# A nanobody against an Aureobasidium EthD domain protein

The starting design was a 126-residue nanobody (VHH) that sat across helices, strands and a loop of an EthD domain-containing protein from Aureobasidium. All structures and outcomes here were computed, not measured.

Target sequence: MVFIVSALYKKTENFKLDYYKDHHMPLAMERFKSFGLKSYKISELNSEVSQGYAVHTIMEWDSEEGMMKGFAEHGQEMRDDLDNFSDVEPVGLQPSTSLE

Starting nanobody, numbered sequentially along its chain: QVQLVESGGGLVQAGGSLRLSCAASGLTFSDANTAWFRRAPGKEREFVAAITRSDGSTYYADSVKGRFTISRDHAKNTVSLQMNSLRPEDTAVYYCAAIRSSMGFAVFFDSRMDYWGQGTRVTVSA

Structure prediction before any mutation:
Amino acid sequence: MVFIVSALYKKTENFKLDYYKDHHMPLAMERFKSFGLKSYKISELNSEVSQGYAVHTIMEWDSEEGMMKGFAEHGQEMRDDLDNFSDVEPVGLQPSTSLE
Amino acid sequence: QVQLVESGGGLVQAGGSLRLSCAASGLTFSDANTAWFRRAPGKEREFVAAITRSDGSTYYADSVKGRFTISRDHAKNTVSLQMNSLRPEDTAVYYCAAIRSSMGFAVFFDSRMDYWGQGTRVTVSA
């Protein structure tokens, strides 16, 4: 079974995309792979037509339980690293029901 | 009108145990995701343990796994943290926090919590 989670960042003047792409998300993969993070994909958004959002990362997990355990163990480290690239916290989207 | 009140803190020697309790008014813990956070002297507040509204699943920071147990008592409308094998590095103010509308992983982040208690101090002496 696949559990999809999205992180969305509002456009800001100080978002450091290179750090996010080259350091933050690789760190997340390193920390979360044993908890079932399978892959991620980072997309830039046109914020003018995306309600002010500029960066979208989609993450594929083996399960919600794995994600929750991973965040319990490593969430603080990832939150601390956020200060190196963003002035804002992301909005997280996760499914309640999968539709075909 | 939601109020969370922690109790059970105190001074204890290393290796000892304490049980913290969080009582709520204006909130039913069966309807909320609940977490304990702590703030050690000179440090930022950090996640300790959580219990989910949905199925009562529990999650722990790695530093406390196997030593701390979070539990919920529906009849008393309380959430408790049993702390065993205490170490000096567990010295902190412990806070009960809750979020009513549930984004599952949000319980791990103090910035996402809706309600906070005032904290109870735990001191673990060497």
């Amino acid at each position: 079974m696949v559990f999809i989670v999205s992180a969305l960042y509002k456009k800001t003047e100080n978002f450091k995309l290179d750090y996010y792409k080259d350091h933050h998300m690789p760190l997340a993969m390193e920390r979360f792979k044993s908890f079932g993070l399978k892959s991620y994909k980072i997309s830039e958004l046109n914020s003018e037509v995306s309600q002010g959002y500029a960066v979208h990362t989609i993450m594929e997990w083996d399960s919600e339980e794995g994600m929750m355990k991973g965040f319990a163990e490593h969430g603080q480290e990832m939150r601390d690293d956020l200060d190196n690239f963003s002035d804002v916290e992301p909005v997280g989207l996760q499914p309640s029901t999968s539709l075909e | 009108q939601v109020q969370l009140v922690e109790s059970g803190g105190g001074l204890v020697q290393a290796g000892g145990s304490l049980r913290l309790s969080c009582a709520a008014s204006g909130l039913t813990f069966s309807d909320a995701n609940t977490a304990w956070f702590r703030r050690a002297p000179g440090k930022e507040r950090e996640f300790v343990a959580a219990i989910t509204r949905s199925d009562g699943s529990t999650y722990y920071a790695d530093s406390v796994k196997g030593r701390f147990t979070i539990s919920r008592d529906h009849a008393k409308n309380t959430v408790s943290l049993q702390m065993n094998s205490l170490r000096p590095e567990d010295t902190a103010v412990y806070y009960c926090a809750a979020i009513r509308s549930s984004m599952g992983f949000a319980v791990f982040f103090d910035s996402r919590m809706d309600y906070w208690g005032q904290g109870t101090r735990v001191t673990v002496s060497a």

The binder's CDR3 loop laid F105, F108 and F109 around target F71, while its S111 and R112 reached target E89. In CDR2, Y59 rested on target M68 and K69. The framework took part too, with F47 against target A72 and K65 in a salt bridge with target E73.

## CDR3 and the surface around target F71

T52L/F105S/F108M/F109V rendered the binder far less potent in the prediction. The phenylalanines had covered a largely nonpolar patch including target M67, M68, F71 and A72, while binder T52 grazed M68. The mutant could not be placed reliably. Losing so much aromatic surface was a plausible cause, though no single replacement could be blamed. The starting design remained the baseline, the best design so far on which each mutant was built.

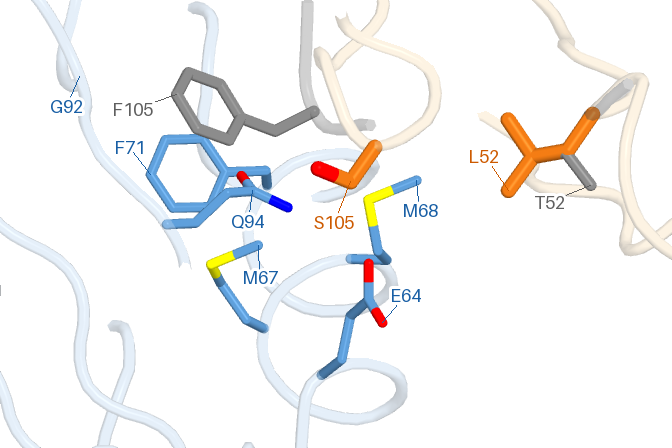
F105S/T52L laid onto the earlier pose near target M67, M68, F71 and Q94, with old side chains gray, new ones orange and target residues blue. Each close-up shows one of several predicted models, with close polar atoms joined by dashes; the text counts only contacts that most of the models share.

Against the target, the M103S/A106Q/F109W/M113Y form was predicted to perform better than the baseline. Binder F109 had leaned on target F71, G75 and R79; the tryptophan lay against R79, E89 and P90 and hydrogen-bonded to the G75 backbone. Binder Q106 added a hydrogen bond to the backbone of target P90, while S103 and Y113 made no lasting contact. Binder F105 traded target Q94 for V5 and G92, and binder K65 lost its salt bridge. The new backbone bonds may have driven the gain, and all four replacements were carried forward.

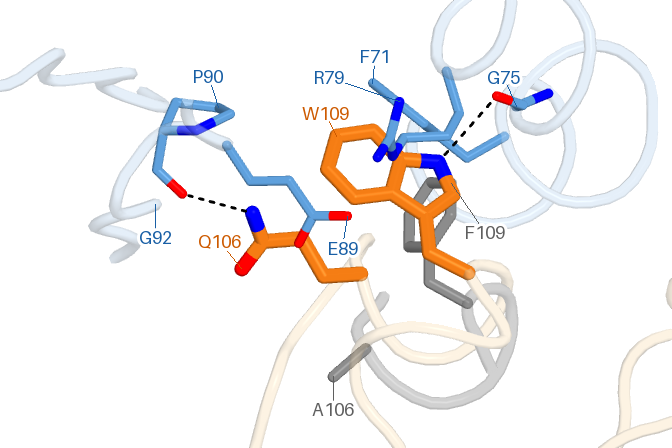
F109W/A106Q with target F71, G75, R79, E89, P90 and G92.

The G104N/F105V variant's modelled grip was looser than before. Asparagine, like glycine, only brushed target M68 and Q94. Valine kept target M67 and F71 but lost the strand residues V5 and G92, suggesting it was too short, although its effect was not separated from that of G104N.

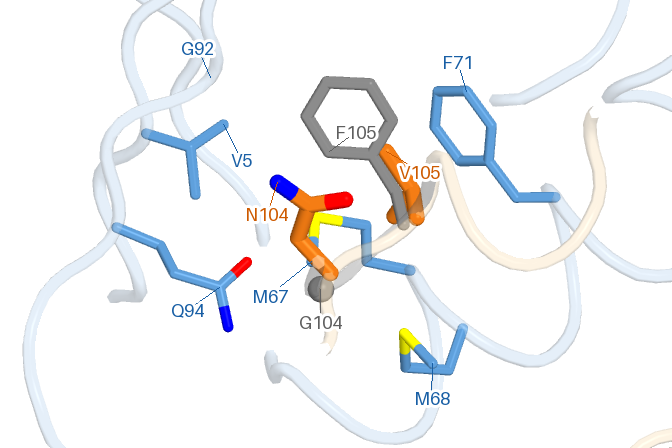
F105V/G104N with target V5, M67, M68, F71, G92 and Q94.

## Target E89, target M68 and the loops facing them

Incorporating S111N reduced predicted affinity. Both serine and asparagine hydrogen-bonded to target E89, so the contacts did not explain the loss.

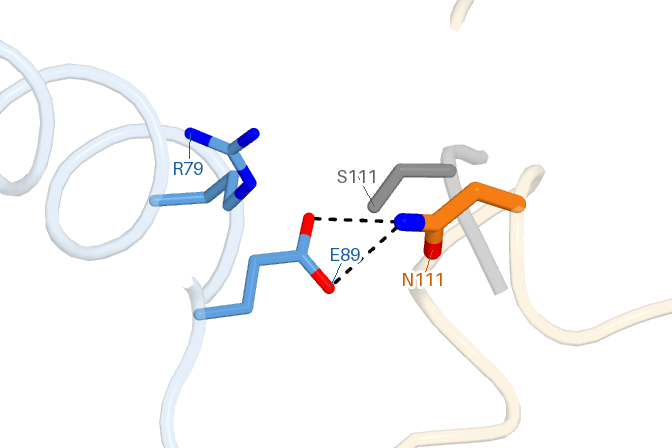
S111N beside target R79 and E89.

A32Y/V107L made the binder more potent in the model. Binder position 32, in CDR1, had no steady contact before or after, and leucine skimmed target M68 just as valine had. Binder F105 also slipped off target M67. None of this accounted for the gain, but both replacements joined the baseline.

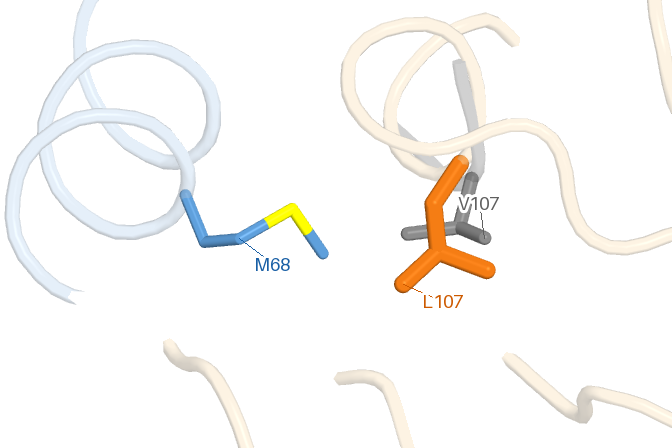
V107L beside target M68.

The S111R form was computed to perform worse than the baseline. Arginine gave up serine's hydrogen bond to target E89 and formed salt bridges with target D80 and D83, but lay against the likewise positive R79. Binder R112 also lost its bond to the backbone of target P90. The new salt bridges apparently could not repay the repulsion and the lost bonds.

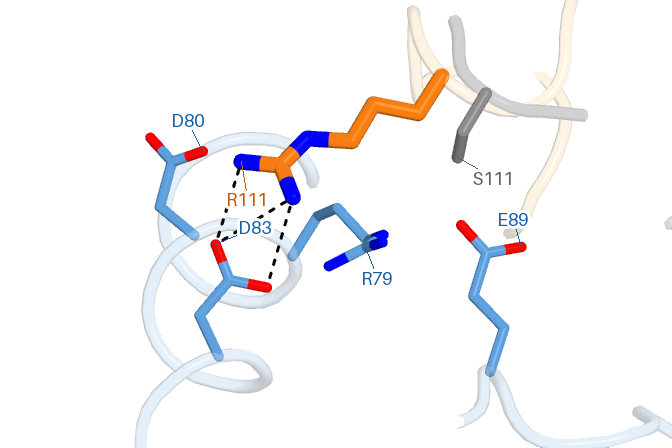
S111R with target R79, D80, D83 and E89.

## The CDR3 aromatics

The W109F/R112S variant's predicted hold on the target was looser than the baseline's. Phenylalanine returned to target F71, G75 and R79, lacking the ring NH with which tryptophan could bond to the G75 backbone. Serine kept none of arginine's contacts with target E89 and P90. Either loss could have mattered.

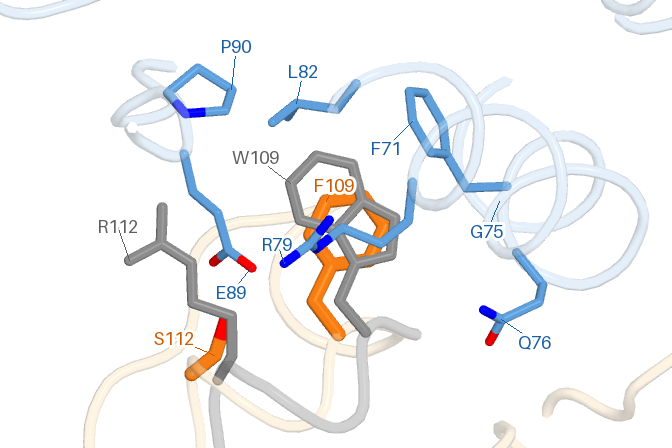
W109F/R112S with target F71, G75, R79, E89 and P90.

Introducing F105M lowered the computed affinity. Phenylalanine had spanned target V5, F71, P90 and G92, whereas methionine held only F71. A new backbone hydrogen bond from binder G104 to target Q94 did not make up the difference. Being hydrophobic seemed insufficient here, perhaps because a flexible chain filled the site poorly.

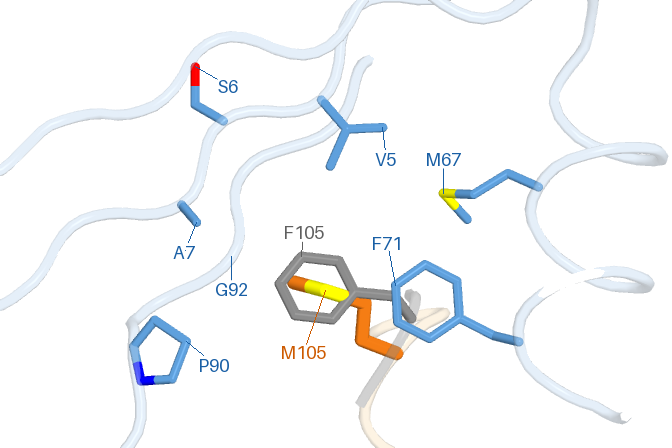
F105M with target V5, M67, F71, P90 and G92.

W109D left the binder far less potent by prediction, with no dependable pose. Tryptophan had bonded to the backbone of target G75 and covered R79, E89 and P90. Aspartate offers neither a hydrogen-bond donor nor a broad face, and its charge may have been unwelcome near target E89.

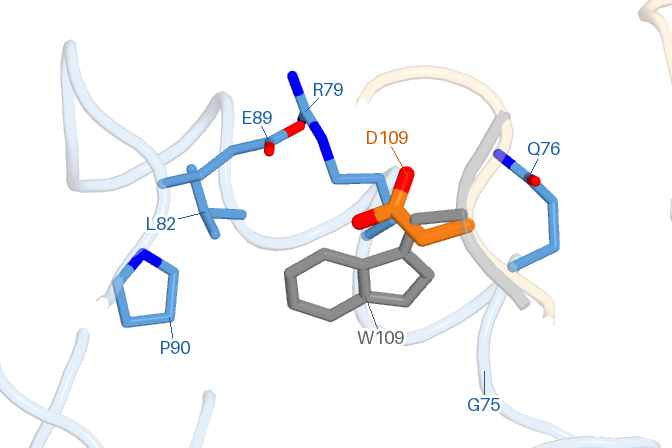
W109D laid onto the earlier pose near target G75, R79, E89 and P90.

Against the target, the F105E/Q106M/F108M/S111W form was predicted to fare far worse than the baseline. Its position was too uncertain to read new contacts. The old residues had supplied rings around target F71 and hydrogen bonds to target P90 and E89. Putting a charge in the nonpolar patch was one likely cost among several.

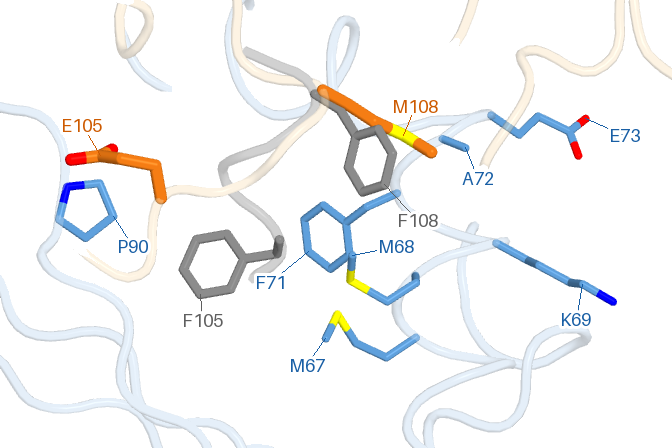
F105E/F108M laid onto the earlier pose near target M67, M68, F71, A72 and P90.

## CDR1 and the length of CDR3

The N33F variant's modelled grip was tighter than before. Neither residue touched the target steadily, so the effect was probably indirect, perhaps through the way the loops settled. Binder Y59 gained contact with target K69, S103 with target G92, and the G104 backbone with target Q94. Binder R112 lost its salt bridge to target E89 and its bond to P90, suggesting that these were dispensable. F33 was carried forward.

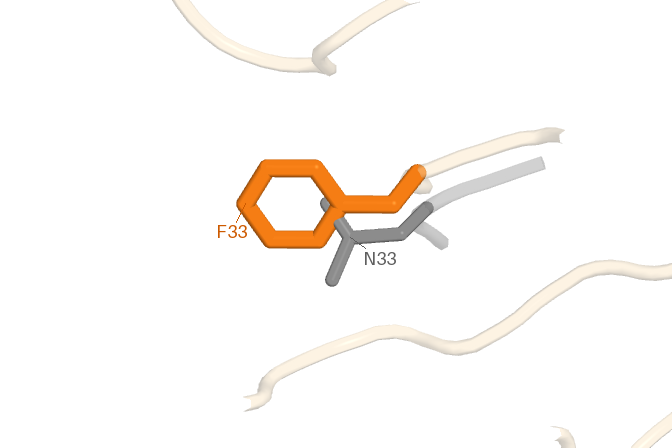
N33F, with no target residue near enough to draw.

Incorporating S111T left predicted affinity about the same. Threonine preserved the hydrogen bond to target E89. Set beside the asparagine and arginine results, this suggested a preference for a small hydroxyl side chain. The baseline kept serine.

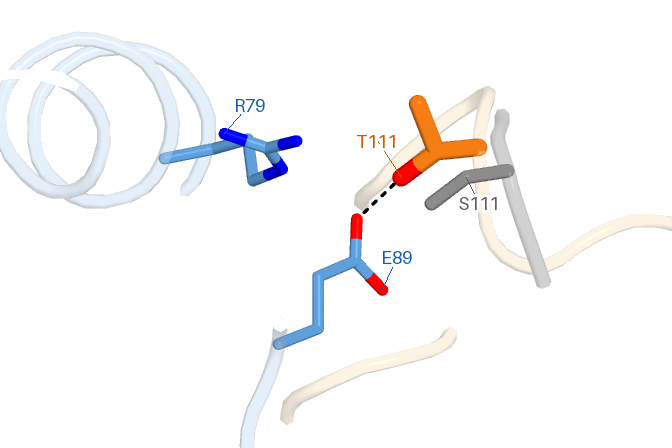
S111T beside target R79 and E89.

S103N/W109L rendered the binder much less potent in the model, and no trustworthy pose emerged. Binder S103 had rested on target G92, and W109 had stretched from target G75 to P90. Leucine could supply neither tryptophan's hydrogen bond nor its breadth, though S103N may have shared the blame.

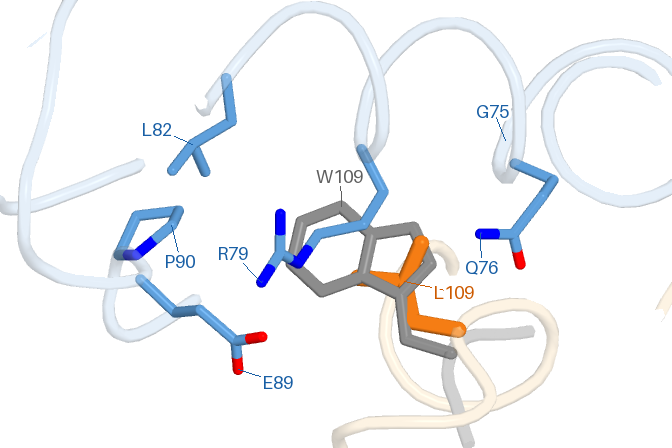
W109L with target G75, R79, L82, E89 and P90.

The R100G form was predicted to perform worse than the baseline. Neither residue had a persistent target contact, leaving the result unexplained at the interface. Glycine may have made CDR3 floppier.

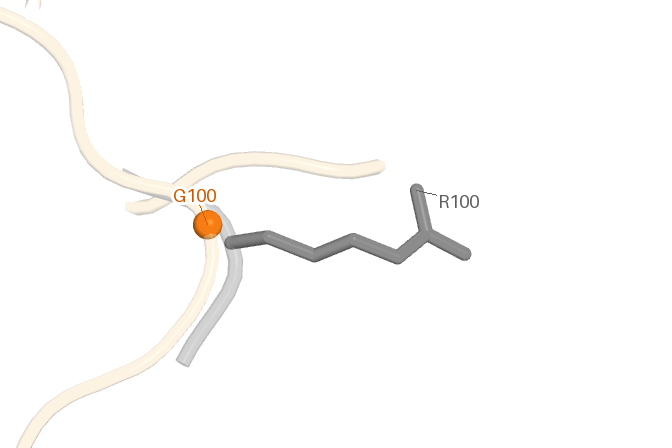
R100G, with no target residue near enough to draw.

The F105I variant's computed grip was about as tight as before. Isoleucine kept target F71 and G92, lost V5 and P90, and picked up A7. An aromatic ring was therefore not essential. Unlike valine and methionine, isoleucine still engaged the target's strands, which may have been what counted. Phenylalanine stayed in the baseline.

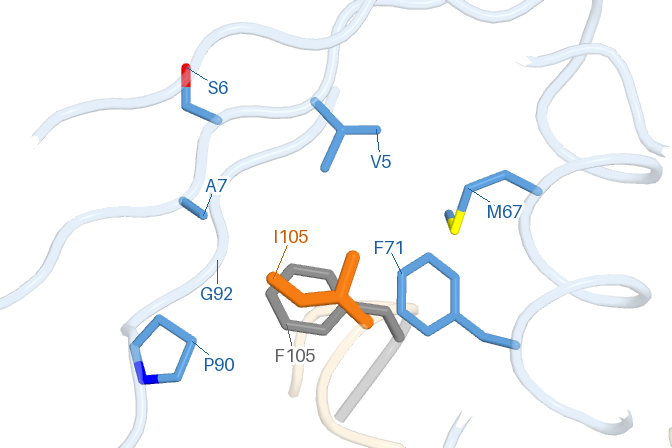
F105I with target V5, A7, F71, P90 and G92.

## CDR2 and CDR3 around target M68

Introducing Y59Q/F105H sharply reduced predicted affinity. Tyrosine had lain on target M68 and K69, and phenylalanine on target V5, F71, P90 and G92. The mutant had no reliable placement. Both replacements put more polar groups at packing sites, and their effects could not be separated.

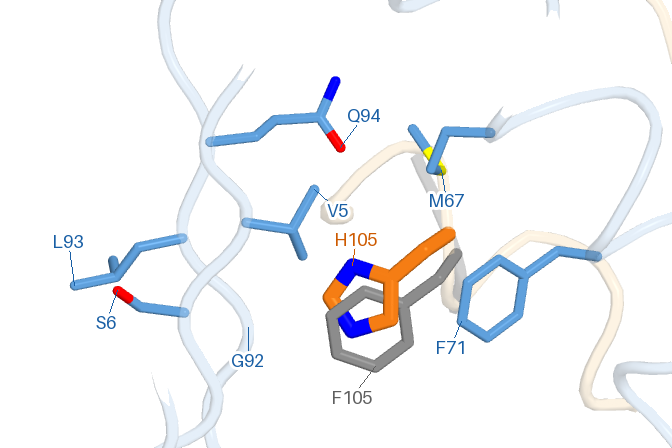
F105H with target V5, M67, F71, G92 and Q94.

T52S made the binder more potent by prediction. Threonine had just grazed target M68, and serine made no steady contact. However, binder F33 now reached M68, the T58 backbone hydrogen-bonded to target K69, and Y59 extended to target A72. Binder S103 lost target G92, and G104 its bond to target Q94. Removing a methyl group may have let CDR1 and CDR2 settle closer to the helical surface. S52 entered the baseline.

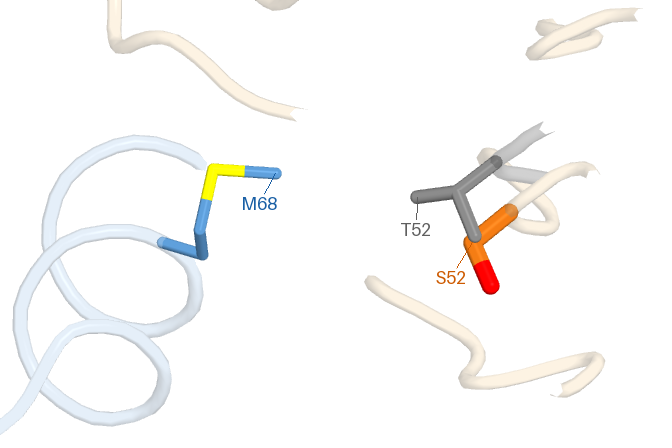
T52S beside target M68.

Against the target, the Y59W form was computed to perform far worse than the baseline. Tyrosine had hydrogen-bonded to target E65 and lain along E65, M68, K69 and A72; tryptophan retained only M68. Binder F33 and T58 lost their new contacts, and the salt bridge from binder K65 to target E73, which had re-formed, broke. Binder S103 and G104 regained their earlier contacts. The larger ring seemed to pry this side of the interface away.

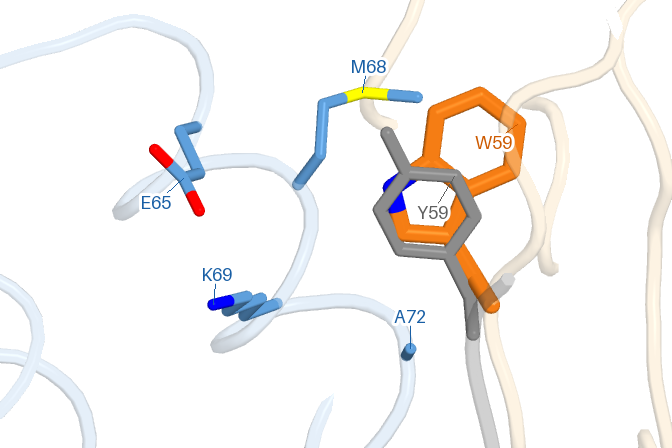
Y59W with target E65, M68, K69 and A72.

The S103D/F105R variant's predicted grip was far looser than before, and its pose was uncertain. Serine had hydrogen-bonded to target E64 and Q94, while phenylalanine sat among target V5, A7, F71, P90 and G92. An acid near E64 and a positive charge in that nonpolar site were both plausible liabilities.

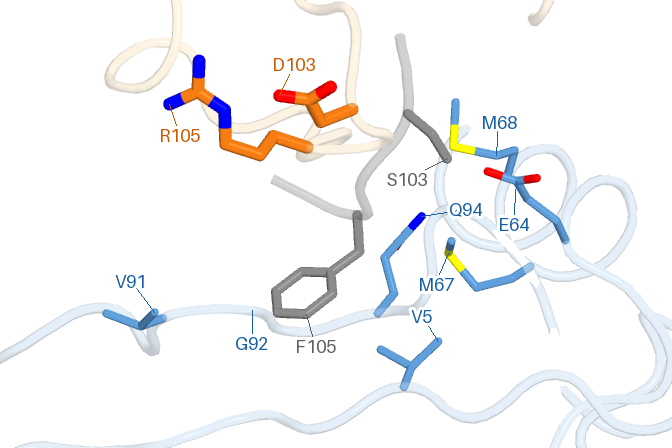
F105R/S103D laid onto the earlier pose near target V5, E64, M67, G92 and Q94.

## The whole interface

The best design was the baseline established by T52S, carrying A32Y/N33F/T52S/M103S/A106Q/V107L/F109W/M113Y. It was predicted to bind far better than the starting design, and its interface was modelled with confidence.

Final sequence: QVQLVESGGGLVQAGGSLRLSCAASGLTFSDYFTAWFRRAPGKEREFVAAISRSDGSTYYADSVKGRFTISRDHAKNTVSLQMNSLRPEDTAVYYCAAIRSSSGFQLFWDSRYDYWGQGTRVTVSA

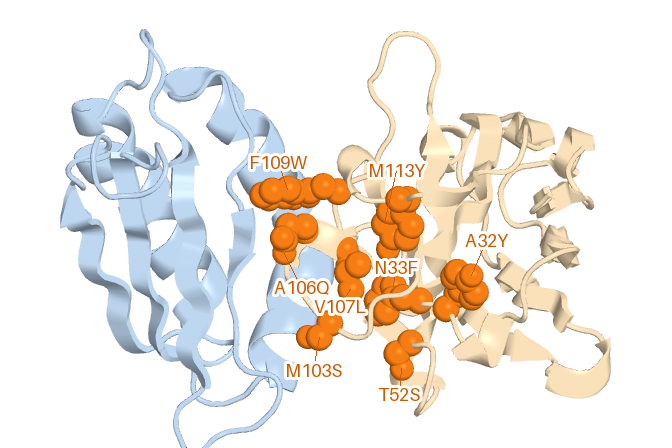
The whole final complex, with the target pale blue, the binder pale orange and side chains that differ from the start as orange spheres.

The predictions favored a binder that covered the nonpolar surface around target M68 and F71 and made hydrogen bonds at its edges. Binder position 105 did best with a bulky hydrophobe that reached the target's strands, either phenylalanine or isoleucine. Position 109 favored tryptophan, which lay across target R79, E89 and P90 while bonding to the G75 backbone. Binder F108 covered target M68, F71 and A72, though it was never replaced alone.

Around that core, the models preferred tyrosine at binder position 59, serine at 52, phenylalanine at 33, and serine or threonine at 111, facing target E89. They disfavored designs with charged or polar residues at binder position 105, smaller side chains at 109, tryptophan at 59, asparagine or arginine at 111, or glycine at 100. Salt bridges were a poor guide to predicted binding, and residues with little or no target contact still mattered, possibly by positioning the side chains that carried the interface.